Shaping a minibinder for a cupin domain

An arginine stands out among the threonines, leucines and isoleucines of this binding site, a patch of strands and loops on an (S)-ureidoglycine aminohydrolase cupin domain-containing protein from Alphaproteobacteria.

Target sequence: MPLHTRLNRDGIPPEISRPDPAKLISGDPLHSTWNFEDRDGLYCGLWHSTIGAWRVAYDEWEYFHILEGRSQLTDADGQTITLNPGDSHIIRPGFRGIWTVLEPTLKDYVIRV

Starting binder, 89 residues: NEVRIVREGNSLHMFFPSEGYIFVNLTDEGYKVLVHFPEEYADEILSEARDLAEEFGVEIEEFQPAFLIEDLSPDEAAEVVRVAERYLQ

Every structure here is modelled, and every verdict on binding is a prediction drawn from those models, not a measurement. All replacements are in the binder, and each mutant is built from and compared with the best design so far, called the reference.

Tyr21 hydrogen-bonds to target Gln72 and rests against Thr100 and Leu102, while Gln64 pairs backbones with target Gly78. If we introduce Tyr21 to Phe and Gln64 to Thr, should the binder improve? No, expect a large decline. No reliable pose emerges, and neither replacement can be blamed alone.

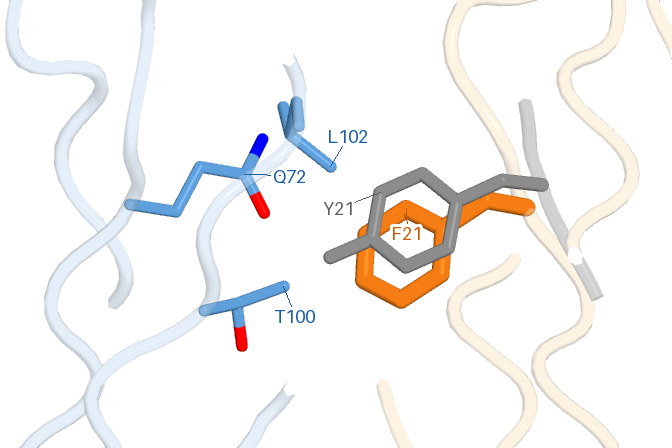
Tyr21 to Phe beside target Gln72, Thr100 and Leu102, with the old side chain gray, the new one orange and the target blue. In every panel, a dashed line is a polar contact in that particular model; the text follows the consensus of the predictions, so the two can differ.

His13 hydrogen-bonds to target Ser26 and touches Ile51; the helical Asp43 and Asp75 make no steady contact. Are His13 to Arg, Asp43 to Glu and Asp75 to Glu expected to increase affinity? No; a large decrease is expected. The binder's placement becomes uncertain, perhaps because arginine is too long for histidine's spot.

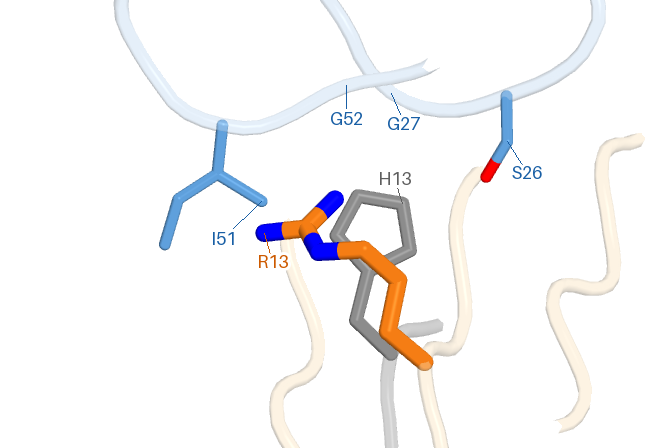
His13 to Arg near target Ser26, Gly27, Ile51 and Gly52.

Arg4 grazes target Leu102, Lys32 bonds to the backbone of target Leu24 and lies against Ile25, and Glu61 forms a salt bridge with target Arg55. Is predicted binding better after Arg4 to Lys, Lys32 to Thr and Glu61 to Gln? No, it's worse. No dependable pose is found; losing lysine's reach or glutamate's charge could each matter.

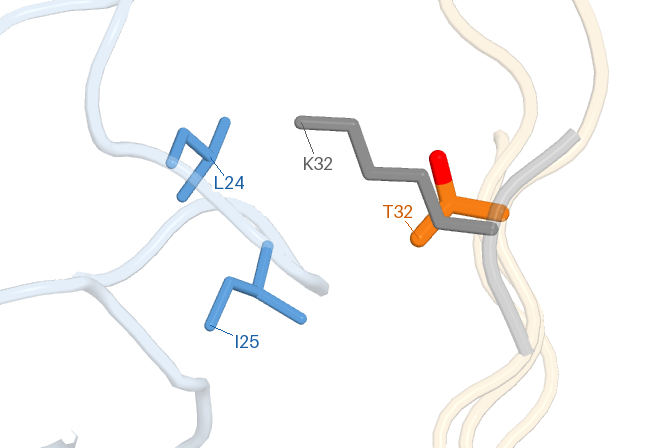
Lys32 to Thr beside target Leu24 and Ile25.

His36 brushes target Gln72 and Thr80, and Glu70 pairs with target Arg55. Should we expect improvement from His36 to Thr and Glu70 to Lys? No, expect a steep decline. The complex is poorly defined, and repulsion between lysine and the target's arginine is a plausible cause.

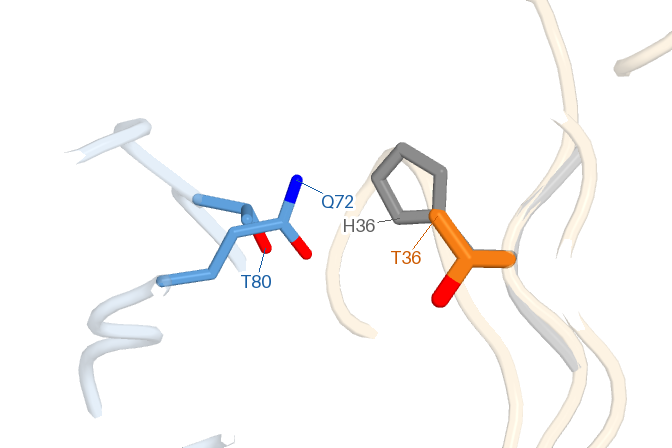
His36 to Thr, laid onto the reference pose, near target Gln72 and Thr80.

His13 and Lys32 both hold the target loop spanning Leu24 to Ser26. Are His13 to Ser and Lys32 to Trp expected to raise affinity? No; a large drop is expected. The pose is unsettled. Serine may be too short, and tryptophan too bulky, to preserve the hydrogen bonds.

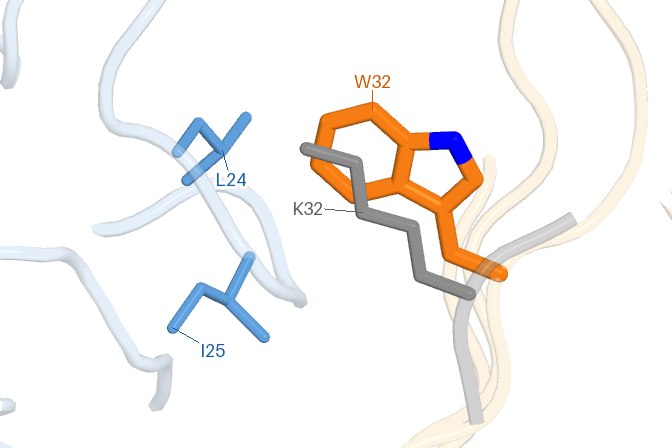
Lys32 to Trp beside target Leu24 and Ile25.

Is predicted binding better after Tyr21 to Thr alone, which removes the ring lying on target Gln72, Thr100 and Leu102? No, it's worse. The binder finds no convincing position, probably because a short, branched side chain cannot cover that surface.

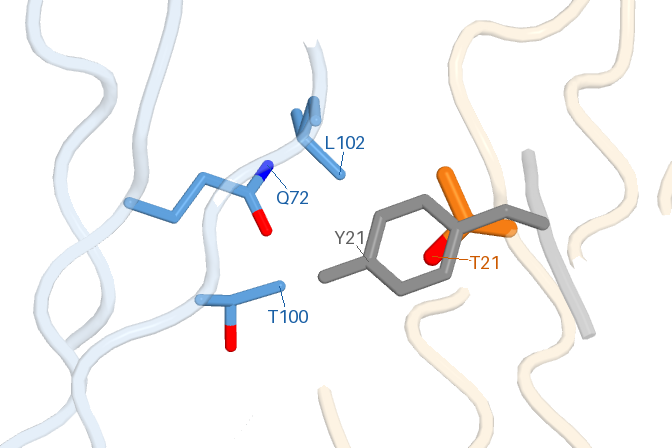
Tyr21 to Thr near target Gln72, Thr100 and Leu102.

Along the strand from Tyr21 and its target patch, Phe23 presses on target Ser26, Ile51 and Thr100. If we introduce Tyr21 to Gln and Phe23 to Thr, should the binder improve? No, expect a large decline. No clear pose remains, suggesting that smaller polar groups cannot stand in for this pair of rings.

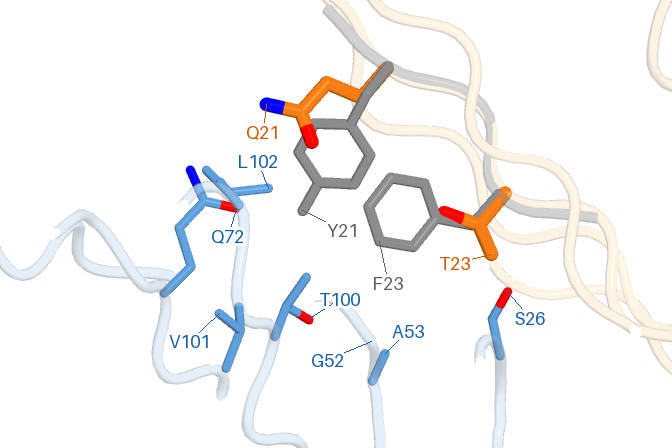
Tyr21 to Gln and Phe23 to Thr, laid onto the reference pose, near target Ser26, Gln72, Thr100 and Leu102.

Tyr21 bonds to target Gln72, Pro65 skims target Thr80, and Ala66 has no steady partner. Are Tyr21 to Phe, Pro65 to Asn and Ala66 to Gln expected to increase affinity? Yes, an increase is expected, and this mutant becomes the reference. Phe21 still covers target Thr100 and Leu102, Asn65 makes no lasting contact, and Gln66 hydrogen-bonds to target Gln72 and Thr74. Its amide may make up for the lost hydroxyl, though no replacement is isolated.

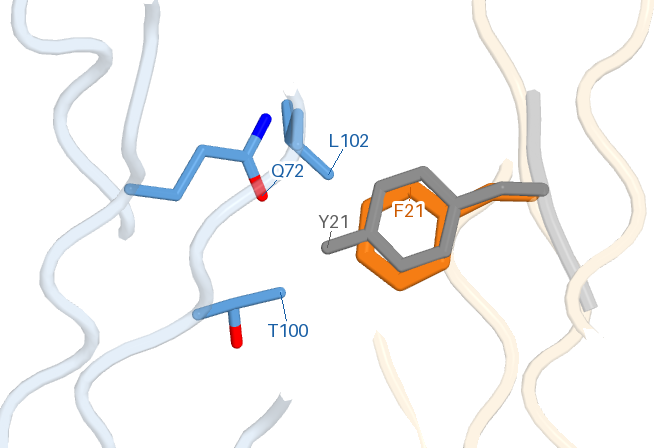
Tyr21 to Phe near target Gln72, Thr100 and Leu102.

Glu8 lies against target Asp28, and Gln66 bonds to target Gln72 and Thr74. Is modelled binding better after Glu8 to Asp and Gln66 to Met? No, it's worse. Asp8 only grazes target Gly27 and Asp28. Met66 touches target Thr74 without the amide's hydrogen bonds, a likely cost on this polar patch.

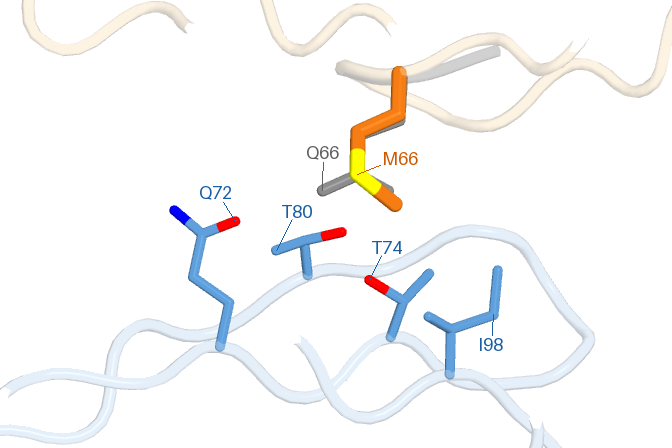
Gln66 to Met among target Gln72, Thr74, Thr80 and Ile98.

Phe21 covers target Thr100 and Leu102, while Asn25 bonds to the backbone of target Ile25 and touches Ser26. Should Phe21 to Asn and Asn25 to Tyr improve the binder? No, expect a sharp decline. The pose becomes unreliable, possibly because a hydrophobic contact disappears while a large ring crowds the loop.

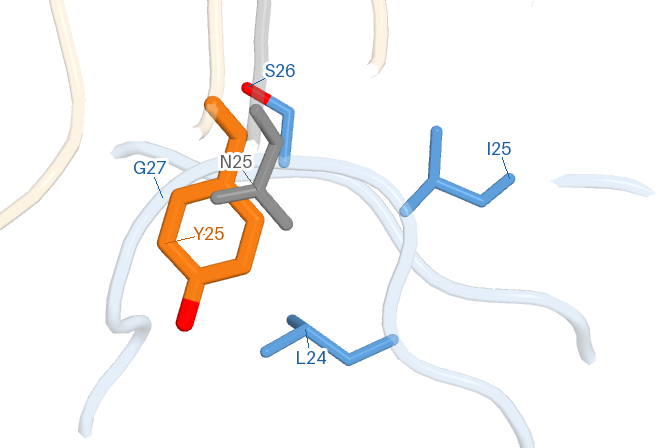
Asn25 to Tyr beside target Leu24, Ile25, Ser26 and Gly27.

Ser11 bonds to the backbone of target Gly27, Glu19 pairs with target Arg70, and Phe23 sits on target Ser26, Ile51, Gly52 and Thr100. Are Ser11 to Thr, Glu19 to Gln and Phe23 to Arg expected to increase affinity? No; a large decrease is expected. With no trustworthy pose, burying a charge at position 23 is only the leading suspect.

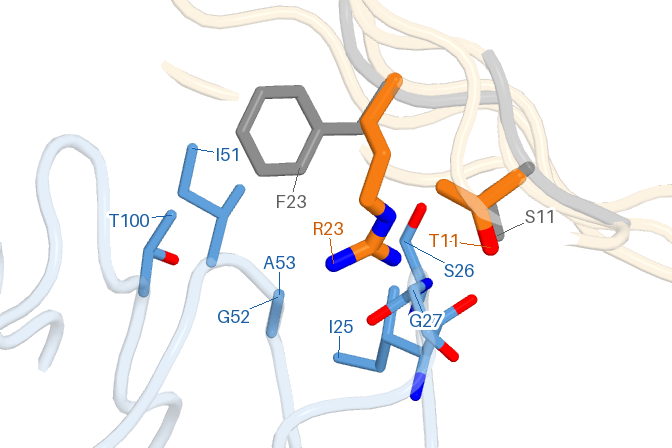
Phe23 to Arg and Ser11 to Thr, laid onto the reference pose, near target Ser26, Gly27, Ile51 and Thr100.

Is predicted binding better after Phe21 to Val alone, which shrinks the side chain touching target Thr100 and Leu102? No, it's far worse. The binder cannot be placed with confidence. Valine is hydrophobic too, so the ring's reach and flat face seem to matter.

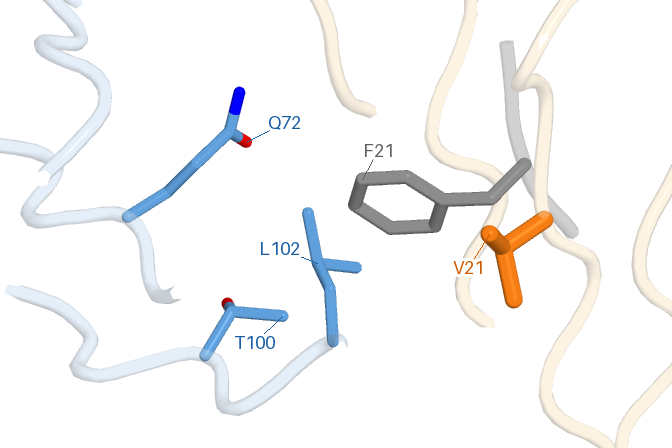
Phe21 to Val near target Gln72, Thr100 and Leu102.

Gln64, in a loop, meets target Gly78 backbone to backbone. If we introduce Gln64 to Thr alone, should the binder improve? Yes, improvement is expected, and this mutant becomes the reference. The threonine hydroxyl bonds to the backbone of target Gly78, and its own backbone bonds to target Thr80, probably steadying the loop. Phe21 and Thr64 together fare badly in the first mutant, so their value appears to depend on Asn65, Gln66 or both.

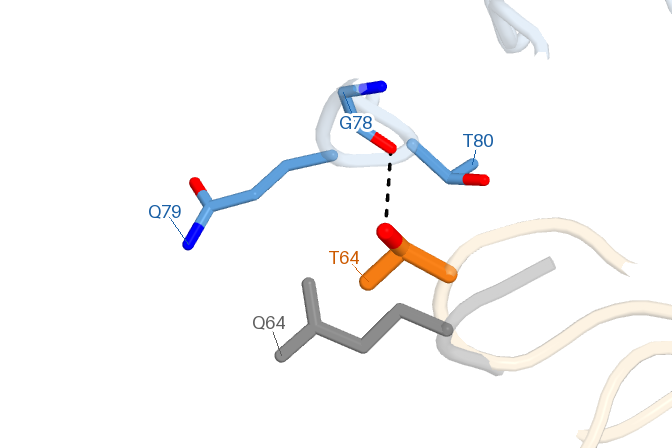
Gln64 to Thr beside target Gly78, Gln79 and Thr80.

Glu62 has no steady target contact, and Leu68 leans on target Ile25. Are Glu62 to Tyr and Leu68 to Tyr expected to raise affinity? No; a large fall is expected. The arrangement is uncertain, but tyrosine may be too big for leucine's place.

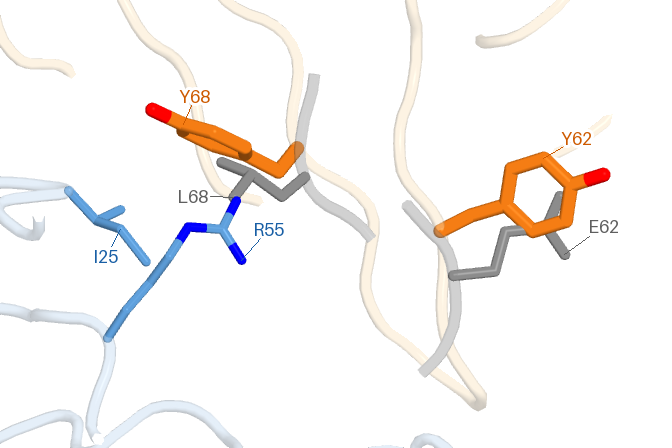
Leu68 to Tyr and Glu62 to Tyr with target Ile25 and Arg55.

Val6 has no steady partner, and His36 only brushes target Gln72 and Thr80. Is predicted binding better after Val6 to Arg and His36 to Gly? Far better, yes, and this mutant becomes the reference. Arg6 and Phe15 now reach target Ile51, while Gly36 makes no steady contact. Thr64 trades the bonds just described for one to the backbone of target Thr80, Asn65 settles against that residue, and Glu8 no longer sits near the like-charged target Asp28. Added packing and extra room for the binder's loop may both contribute.

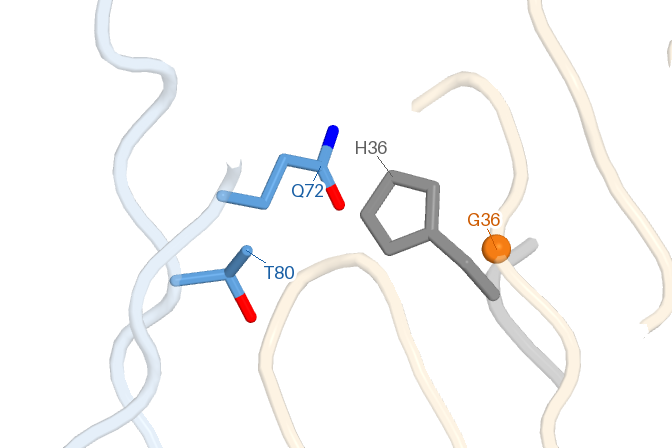
His36 to Gly near target Gln72 and Thr80.

The helical Ile45 and Glu55 lack steady contacts, while Gln66 now bonds to target Gln72 and touches Thr80. Should Ile45 to Val, Glu55 to Arg and Gln66 to Lys improve the binder? No, expect a large decline. Lys66 hydrogen-bonds to target Gln72, Thr74 and Thr100, but Thr64 shifts its bond from target Thr80 to Gly78, Asn65 loses its packing, and Glu8 returns to target Asp28. These contacts do not clearly explain so large a loss, and the helix replacements may act indirectly.

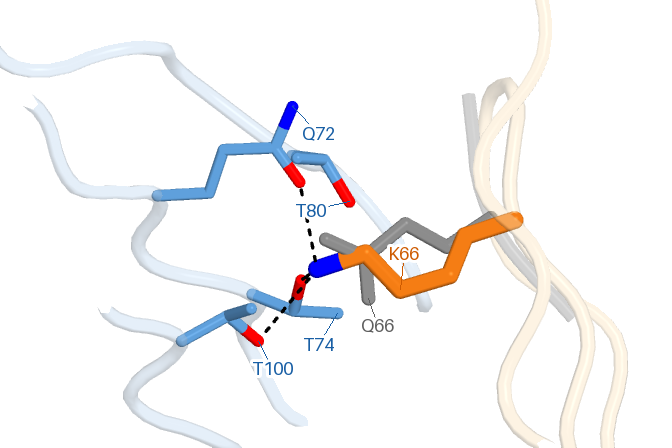
Gln66 to Lys among target Gln72, Thr74, Thr80 and Thr100.

The best design, predicted to bind far better than the start, carries Val6 to Arg, Tyr21 to Phe, His36 to Gly, Gln64 to Thr, Pro65 to Asn and Ala66 to Gln.

Final sequence: NEVRIRREGNSLHMFFPSEGFIFVNLTDEGYKVLVGFPEEYADEILSEARDLAEEFGVEIEEFTNQFLIEDLSPDEAAEVVRVAERYLQ

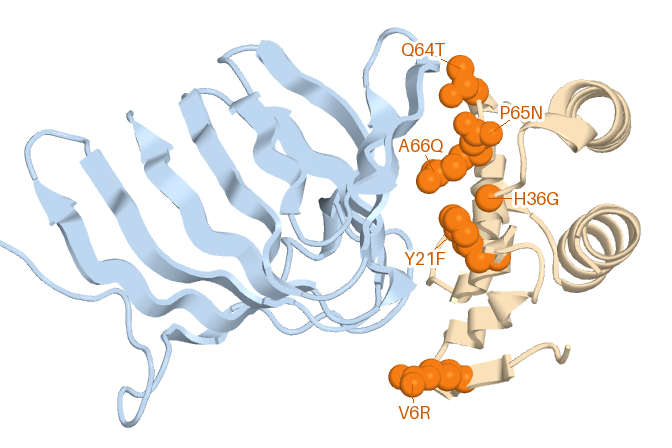
The final complex, with the target pale blue, the binder pale orange and side chains that differ from the start as orange spheres.

What does this target want from a binder? The predictions favor aromatic rings at binder positions 21 and 23 over target Thr100 and Leu102, with Arg6 and Phe15 joining Phe23 around target Ile51. They favor neutral polar residues at binder positions 64 to 66, hydrogen-bonding to target Gly78, Thr80 and Gln72, and possibly little bulk at 36. The best design also keeps Ser11, His13, Asn25 and Lys32 bonded to the target's Leu24 to Gly27 loop, Leu34 and Leu68 on target Ile25, Phe63 on target Ile98, and Glu61 and Glu70 paired with target Arg55.

The clearest thing to avoid is losing the ring at binder position 21. Less certainly, because these replacements come in groups, the predictions disfavor a polar or charged residue at 23, methionine or lysine at 66, resizing the side chains that hold the target's loop, and giving up the negative charges that face its Arg55.